The surface this binder covers is a helical stretch of its target and the loops and strand residues around it, a mix of oily, polar and charged side chains. The target is immunity protein 7 of a polymorphic toxin system from Catellatospora, or possibly one domain of it.

Target sequence: MEEWITTAERLLTEPYAAAVTHRTDGIAEPGLHVAYLMTSQDFYDEDDHEAAESVLREYEAACGGLIAALTERWGPSERIDLGEILDSSMRGHEPTPLTAYLCNVAGGAAPLWRRGDRHVSVVVAWEDRELPVVLTLAVGRH

Starting minibinder, 64 residues: MTEFQREFQFAFSVPDELRHPAARYIIGKFQYRRAGDLEGFEAFRARYKARLQRRYPGIPIVLR

Structure prediction before any mutation:
Amino acid sequence: MEEWITTAERLLTEPYAAAVTHRTDGIAEPGLHVAYLMTSQDFYDEDDHEAAESVLREYEAACGGLIAALTERWGPSERIDLGEILDSSMRGHEPTPLTAYLCNVAGGAAPLWRRGDRHVSVVVAWEDRELPVVLTLAVGRH
Amino acid sequence: MTEFQREFQFAFSVPDELRHPAARYIIGKFQYRRAGDLEGFEAFRARYKARLQRRYPGIPIVLR
């Protein structure tokens, strides 16, 4: 937990990259920092259905713990409805790099904390069945 | 009309159940375009097509 909080504080001040950089522990790009806090195995066959559910429960619990810790330190988050972001985009409103990322990797809703000119969110990301489940921390302008 | 807005006019022509999937795809596509990451985009498009084929197995999926 302390490591994840330290990561969040670092990304709040770290300059944005000039170009996309993919690392094993995250993504850096113009207007967005992403850190992979936990990364699961991938899931390929029928036995993976139960394993994937177990991993999702574990990662959602870890995400809930981080949300509680950030709420204690920064106060309550705002809630961002990713479906509403998608609806707004269909009306021609281009999302920010942060909200575009969240819509790409998560569904439903996500917490959002404003910290100066940047915002922080945390989500359990599962872009595709064949990819790992990832607990992600995302920082950018909203 | 921006290029982003133009792409979303097509999204209104899809079945209701595919509207959010189509919007999510277009958002992701523009994210890769802004980054100049062609290899990342190609991988994303391939994964997204496979996802839609699994979720909607009777529907031909063509992603541009």
């Amino acid at each position: 937990m302390e490591e994840w909080i330290t990561t969040a504080e670092r990304l709040l001040t770290e300059p944005y990259a000039a170009a996309v950089t993919h690392r094993t522990d995250g993504i850096a790009e113009p207007g967005l920092h992403v850190a992979y806090l936990m990364t699961s195995q991938d899931f390929y066959d029928e036995d993976d259905h139960e394993a994937a559910e177990s991993v999702l429960r574990e990662y959602e619990a870890a995400c809930g713990g981080l949300i509680a810790a950030l709420t204690e330190r920064w106060g309550p988050s705002e809630r961002i409805d990713l479906g509403e972001i998608l609806d707004s985009s269909m009306r021609g409103h281009e999302p920010t790099p942060l909200t575009a990322y969240l819509c790409n990797v998560a569904g439903g809703a996500a917490p959002l904390w404003r910290r100066g000119d940047r915002h922080v969110s945390v989500v359990v990301a599962w872009e595709d069945r064949e990819l790992p489940v990832v607990l992600t921390l995302a920082v950018g302008r909203h | 009309m921006t290029e982003f807005q133009r792409e979303f006019q097509f999204a209104f022509s899809v079945p209701d159940e595919l509207r959010h999937p189509a919007a999510r795809y277009i958002i992701g596509k523009f994210q890769y375009r802004r980054a100049g990451d062609l290899e990342g985009f190609e991988a994303f498009r391939a994964r997204y097509k496979a996802r839609l084929q699994r979720r909607y197995p009777g529907i031909p999926i063509v992603l541009r």

Every structure and binding outcome here is computed, and none is measured. The starting design, which has no reliably predicted position on the target, is our first running best. All substitutions are in the binder, and they carry forward only when they improve on the running best.

## Variant 1: Phe12 and Arg24

Problem: True or false: leucine in place of both Phe12 and Arg24 weakens predicted binding.

Solution: False; it is roughly equal. Neither design settles convincingly on the target, so there are no contacts to compare.

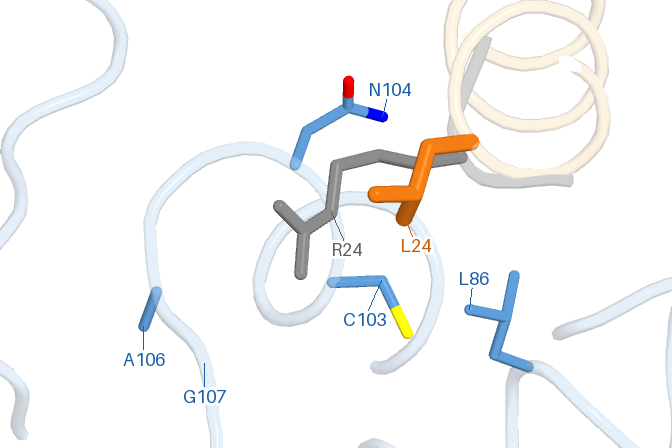
Leucine in place of Arg24 near target Leu86, Cys103 and Asn104, with the old side chain gray, the new one orange and target residues blue. The close-ups each come from a single predicted structure, whose polar contacts are dashed; the text counts only contacts that most of the models share.

## Variant 2: Gln31

Problem: With methionine in place of Gln31, is the binder expected to hold on more firmly?

Solution: Yes, and this becomes the running best. The model now places the binder confidently, with Met31, in helix 2, against target Ala100, Tyr101 and Asn104. A flexible, oily side chain probably suits that patch better than a polar amide.

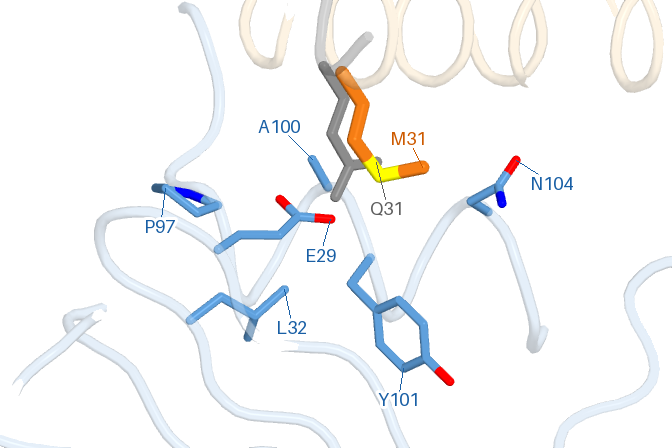
Methionine in place of Gln31, with target Ala100, Tyr101 and Asn104.

## Variant 3: Arg19 and His20

Problem: How does predicted binding change with lysine in place of both Arg19 and His20?

Solution: It becomes much tighter, and both lysines carry forward. In helix 2, Lys20 turns histidine's hydrogen bond with target Asp87 into a salt bridge, while Lys19 only grazes target Met90, where arginine rested. The charge pair is a likely cause, though neither substitution is tested alone.

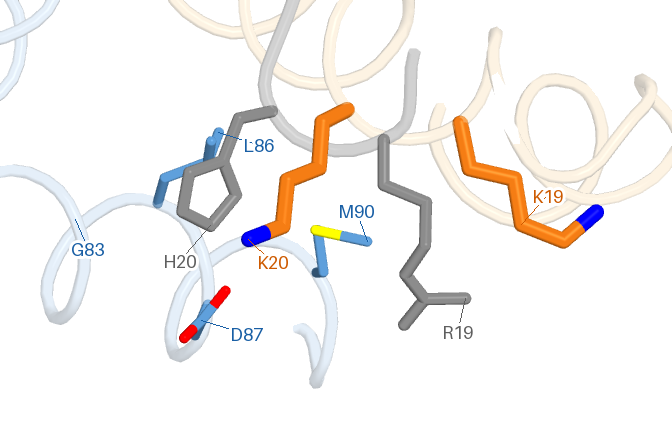
Lysine in place of Arg19 and His20, with target Leu86, Asp87 and Met90.

## Variant 4: Phe8 and Phe30

Problem: Does leucine in place of Phe8, with lysine in place of Phe30, raise, lower or preserve predicted binding?

Solution: It lowers it sharply. Lys30 gains a salt bridge to target Glu94, but binder Arg34 loses its own. Leu8 keeps target Met90 without reaching Ser89, and helix 2 loses packing on target Leu86, which may explain the drop.

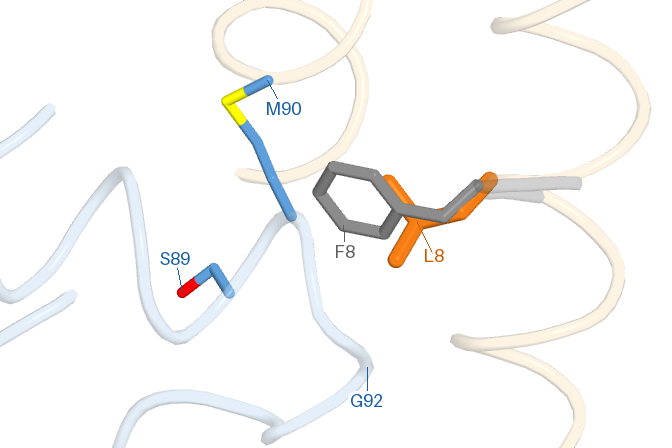
Leucine in place of Phe8, with target Ser89, Met90 and Gly92.

## Variant 5: Phe8 and Phe30 again

Problem: True or false: methionine in place of Phe8, with tyrosine in place of Phe30, weakens predicted binding.

Solution: False; it tightens, giving a new running best. Met8, in helix 1, keeps phenylalanine's contacts with target Ser89 and Met90. Position 30 gives up a faint contact with target Glu94, which gains a hydrogen bond from binder Thr2. These shifts do not reveal which substitution helps.

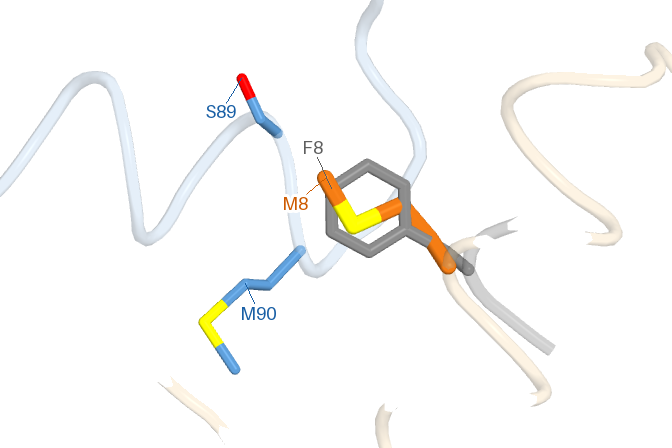
Methionine in place of Phe8, with target Ser89 and Met90.

## Variant 6: Phe44

Problem: Would tyrosine in place of Phe44 give a firmer modelled hold?

Solution: No, about as firm as before. Either ring, in helix 3, only brushes target Asn104 and Glu127, so the added hydroxyl seems to have little to do.

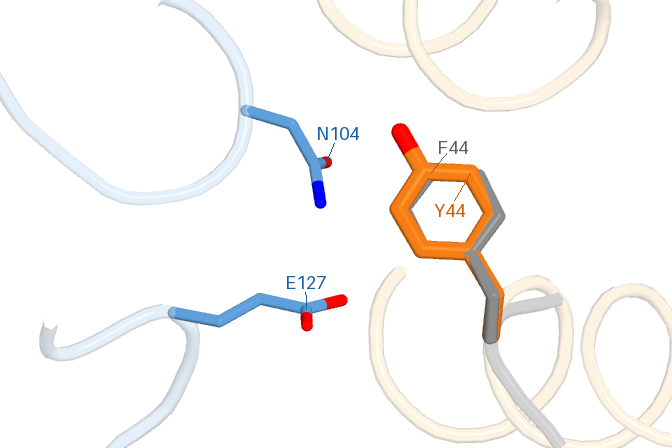
Tyrosine in place of Phe44, with target Asn104 and Glu127.

## Variant 7: Phe4

Problem: How does the variant with isoleucine in place of Phe4 compare with the running best?

Solution: It is predicted to bind more weakly. Phe4, in helix 1, lies across target Ser89, Glu94 and Pro95. Isoleucine misses Ser89, and binder Thr2 loses its hydrogen bond. A broad ring probably covers this surface better.

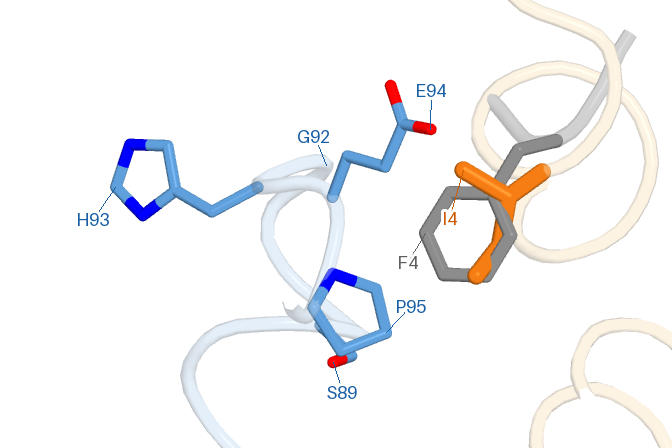
Isoleucine in place of Phe4, with target Ser89, Glu94 and Pro95.

## Variant 8: Phe4 and Arg54

Problem: Does leucine in place of Phe4, with lysine in place of Arg54, raise, lower or preserve computed binding?

Solution: It lowers it greatly, and the binder can no longer be placed reliably. Losing the Phe4 ring is a plausible cause, but Arg54, which lay against target Arg129 from helix 3, may also matter.

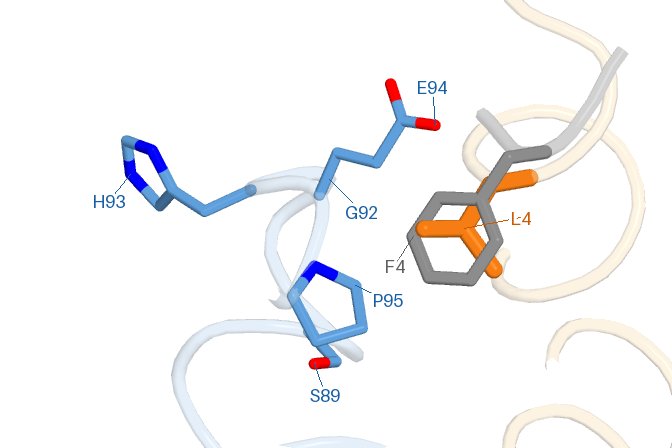
Leucine in place of Phe4, with target Ser89, Glu94 and Pro95.

## Variant 9: Gly28

Problem: True or false: asparagine in place of Gly28 weakens predicted binding.

Solution: True, by a wide margin. Glycine, in helix 2, hardly meets target Asn104, whereas asparagine hydrogen bonds to it. Binder Met31 loses its contact with that same residue, so the new bond may displace more useful packing.

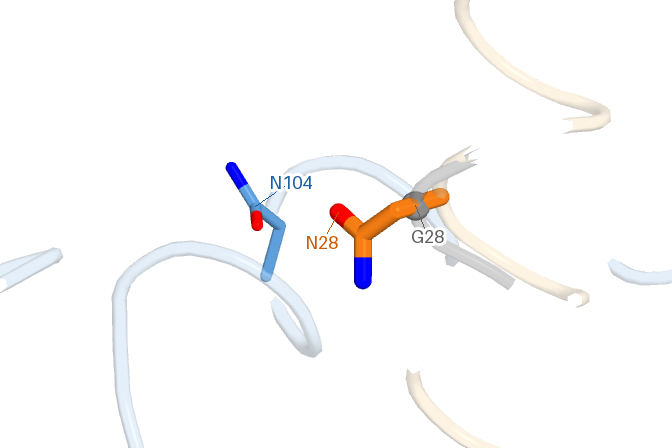
Asparagine in place of Gly28, with target Asn104.

## Variant 10: Met8 and Lys20

Problem: With valine in place of Met8 and asparagine in place of Lys20, is the predicted hold firmer?

Solution: No, it is less firm. The short valine reaches target Met90 but not Ser89, and the neutral asparagine loses the salt bridge to target Asp87. Either loss could be responsible.

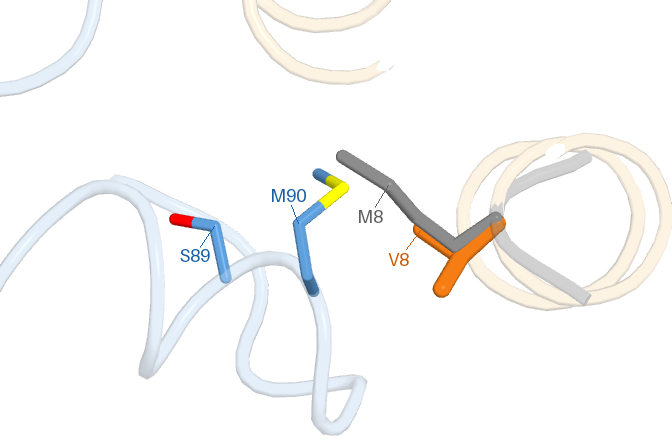
Valine in place of Met8, with target Ser89 and Met90.

## Variant 11: Met8 and Gln9

Problem: How does modelled binding respond to phenylalanine in place of Met8 and alanine in place of Gln9?

Solution: It becomes far weaker. Local contacts do not explain this: position 8 still meets target Ser89 and Met90, and position 9 has no lasting contact either way. The cost may lie elsewhere, as binder Thr2, Gln5 and Lys20 all lose polar links to the target.

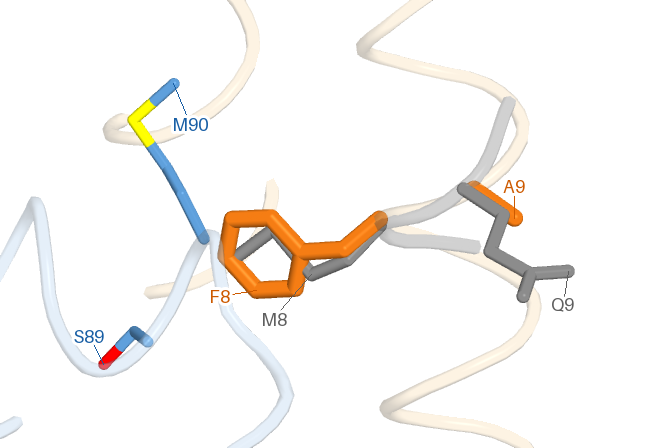
Phenylalanine in place of Met8 and alanine in place of Gln9, with target Ser89 and Met90.

## Variant 12: Asp37

Problem: Does glycine in place of Asp37 raise, lower or preserve predicted binding?

Solution: It lowers it steeply. Asp37, in a binder loop, rests on target Val20 and hydrogen bonds to target His22. Glycine does neither, and may also loosen the loop.

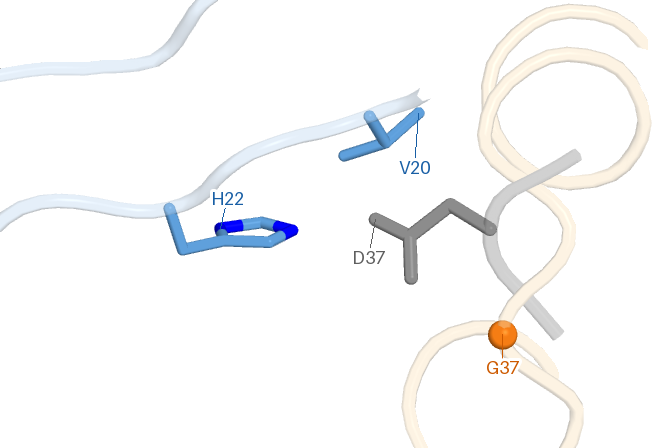
Glycine in place of Asp37, with target Val20 and His22.

## Variant 13: Ala23 and Ala35

Problem: True or false: methionine in place of Ala23, with tryptophan in place of Ala35, weakens predicted binding.

Solution: True, and greatly. Both helix 2 positions touch more of the target: methionine adds Leu86, and tryptophan adds Val20, His22 and Tyr101, among others. Yet binder Lys20 loses its salt bridge and binder Ile27 leaves target Leu86, suggesting that the bulk disturbs the fit.

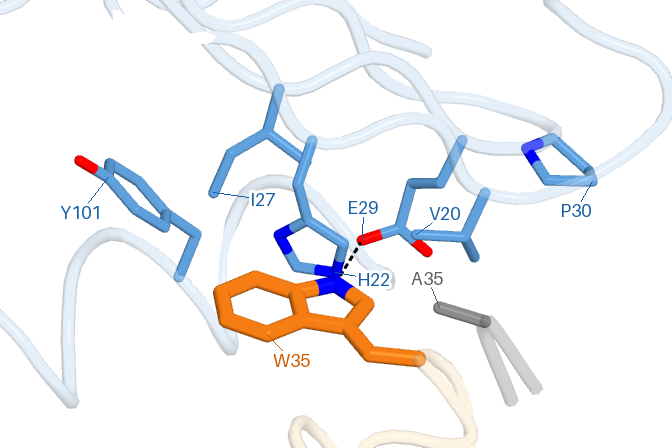
Tryptophan in place of Ala35, with target Val20, His22, Glu29 and Tyr101.

## Variant 14: Lys19 and Ala23

Problem: Would glutamate in place of Lys19, with glycine in place of Ala23, give a firmer predicted hold?

Solution: No, about the same. Position 19 only skims target Met90 with either charge. Glycine lightens alanine's contact with Met90, a loss the pair appears to tolerate.

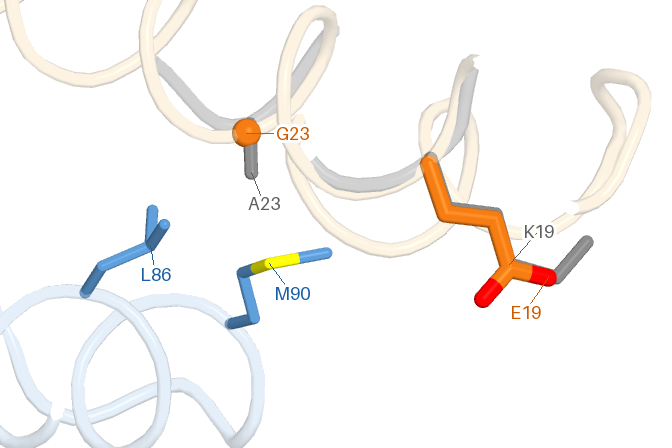
Glutamate in place of Lys19 and glycine in place of Ala23, with target Leu86 and Met90.

## Variant 15: Phe12 and Tyr30

Problem: How does the variant with leucine in place of Phe12 and arginine in place of Tyr30 compare with the running best?

Solution: It is predicted to bind more tightly, and becomes the running best. Leu12, in helix 1, keeps the contact with target Met90. Where tyrosine had no lasting partner, Arg30 forms a salt bridge with target Glu94, and binder Arg34 joins it. Charge pairing plausibly helps, although leucine may contribute.

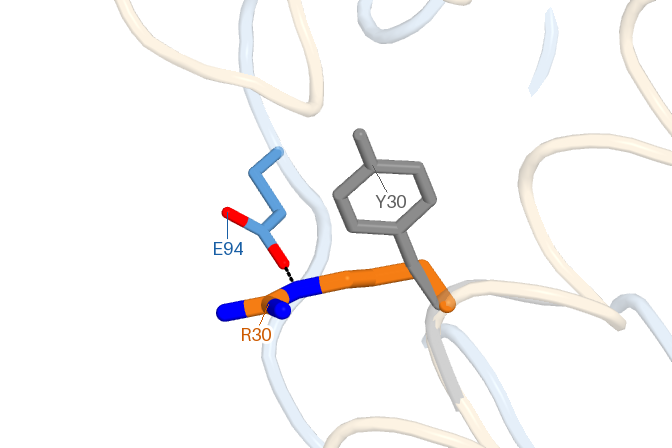
Arginine in place of Tyr30, with target Glu94.

## Variant 16: Ala23

Problem: Does threonine in place of Ala23 raise, lower or preserve computed binding?

Solution: It lowers it sharply. Threonine touches target Leu86 as well as Met90, but binder Lys20 loses its packing on both. The branched side chain probably crowds a tight space.

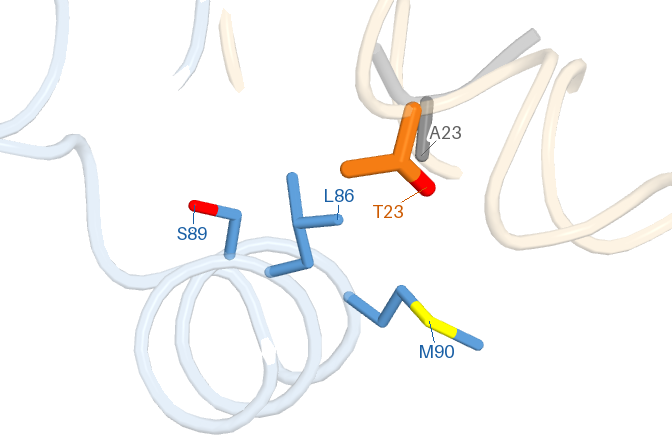
Threonine in place of Ala23, with target Leu86, Ser89 and Met90.

## Variant 17: Ile27 and Asp37

Problem: True or false: alanine in place of Ile27, with glutamine in place of Asp37, weakens predicted binding.

Solution: True, severely, and no dependable placement remains. Binder Ile27, in helix 2, sat among target Leu86, Ser89, Pro95 and Ala100, a space alanine is probably too small to fill. Disturbing Asp37's bond to target His22 may add to the damage.

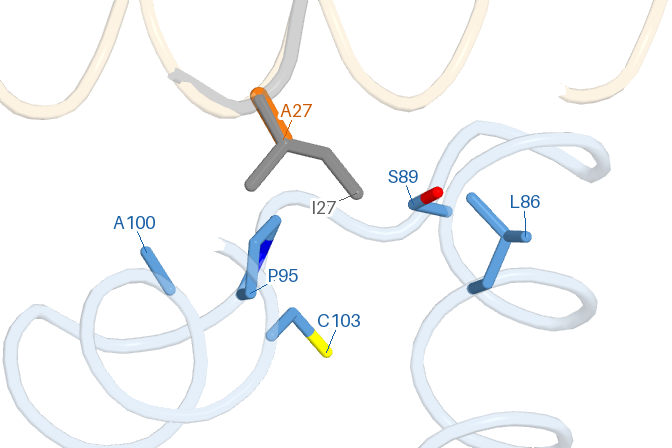
Alanine in place of Ile27, overlaid on the earlier design's pose, with target Leu86, Ser89, Pro95 and Ala100.

## Variant 18: Arg34 and Arg51

Problem: With histidine in place of Arg34 and asparagine in place of Arg51, is the binder expected to hold on more firmly?

Solution: No, far less firmly. Arg34, in helix 2, paired with target Glu94 and bonded to the backbone of target Pro95 and Thr96; histidine keeps none of this. In helix 3, Asn51 reduces a salt bridge with target Asp128 to a hydrogen bond. Both sites lose reach and positive charge, which likely matter on this acidic surface.

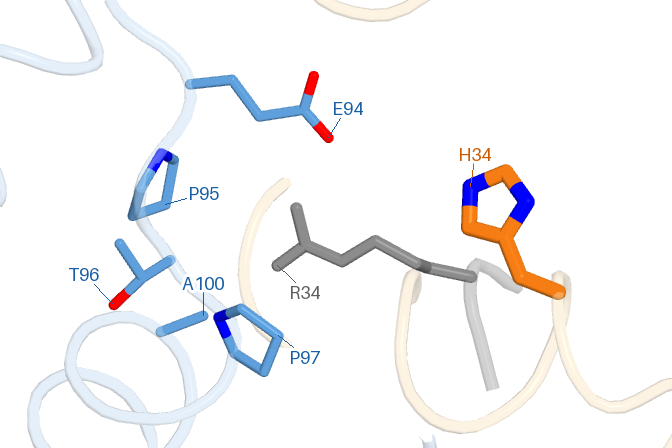
Histidine in place of Arg34, with target Glu94, Pro95, Thr96 and Pro97.

## Variant 19: Ile27

Problem: How does predicted binding change with asparagine in place of Ile27?

Solution: It becomes much weaker. Asparagine hydrogen bonds to target Ser89 and still meets Pro95, but loses target Leu86 and Ala100. A polar bond seems a poor trade for oily packing here.

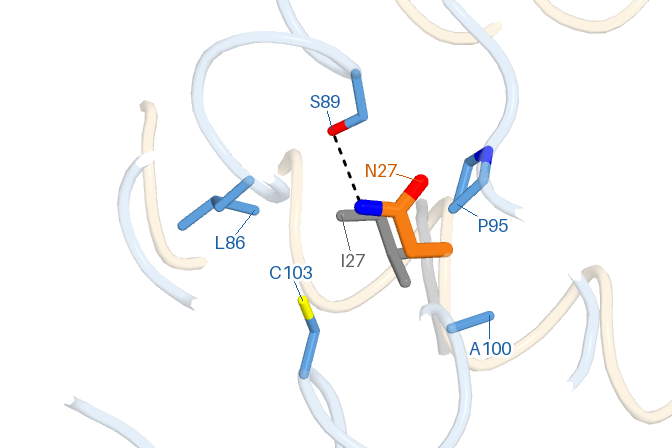
Asparagine in place of Ile27, with target Leu86, Ser89, Pro95 and Ala100.

## What this target wants

The overall best is variant 15, predicted to bind far better than the start. It carries Met8, Leu12, Lys19, Lys20, Arg30 and Met31.

Final sequence: MTEFQREMQFALSVPDELKKPAARYIIGKRMYRRAGDLEGFEAFRARYKARLQRRYPGIPIVLR

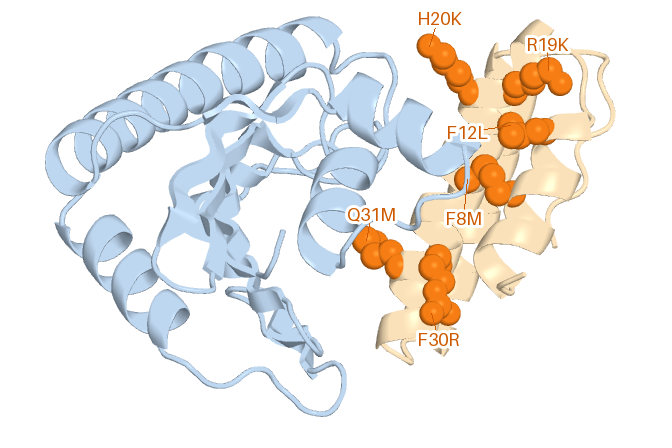
The final complex, with the target pale blue, the binder pale orange and side chains that differ from the start as orange spheres.

The predictions favor an oily center on the binder: Ile27 among target Leu86, Pro95 and Ala100, Met31 against target Ala100, Tyr101 and Asn104, and the Phe4 ring across the target loop from Gly92 to Pro95. Binder Met8 and Leu12 cover target Met90, though neither is tested alone.

Around that center, they favor long, positive side chains facing the target's acids: Lys20 at Asp87, Arg30 and Arg34 at Glu94, and Arg47, Arg51 and Arg54 at Glu127, Asp128 and Glu130. This rests on modelled contacts and paired substitutions. The case for keeping binder Asp37 beside target His22 is more direct.

They also favor keeping binder positions 23 and 28 small, and perhaps 35 too. The things to avoid are a polar residue at binder position 27, a branched chain replacing the ring at position 4, and added bulk that gains a contact by displacing a neighbor's.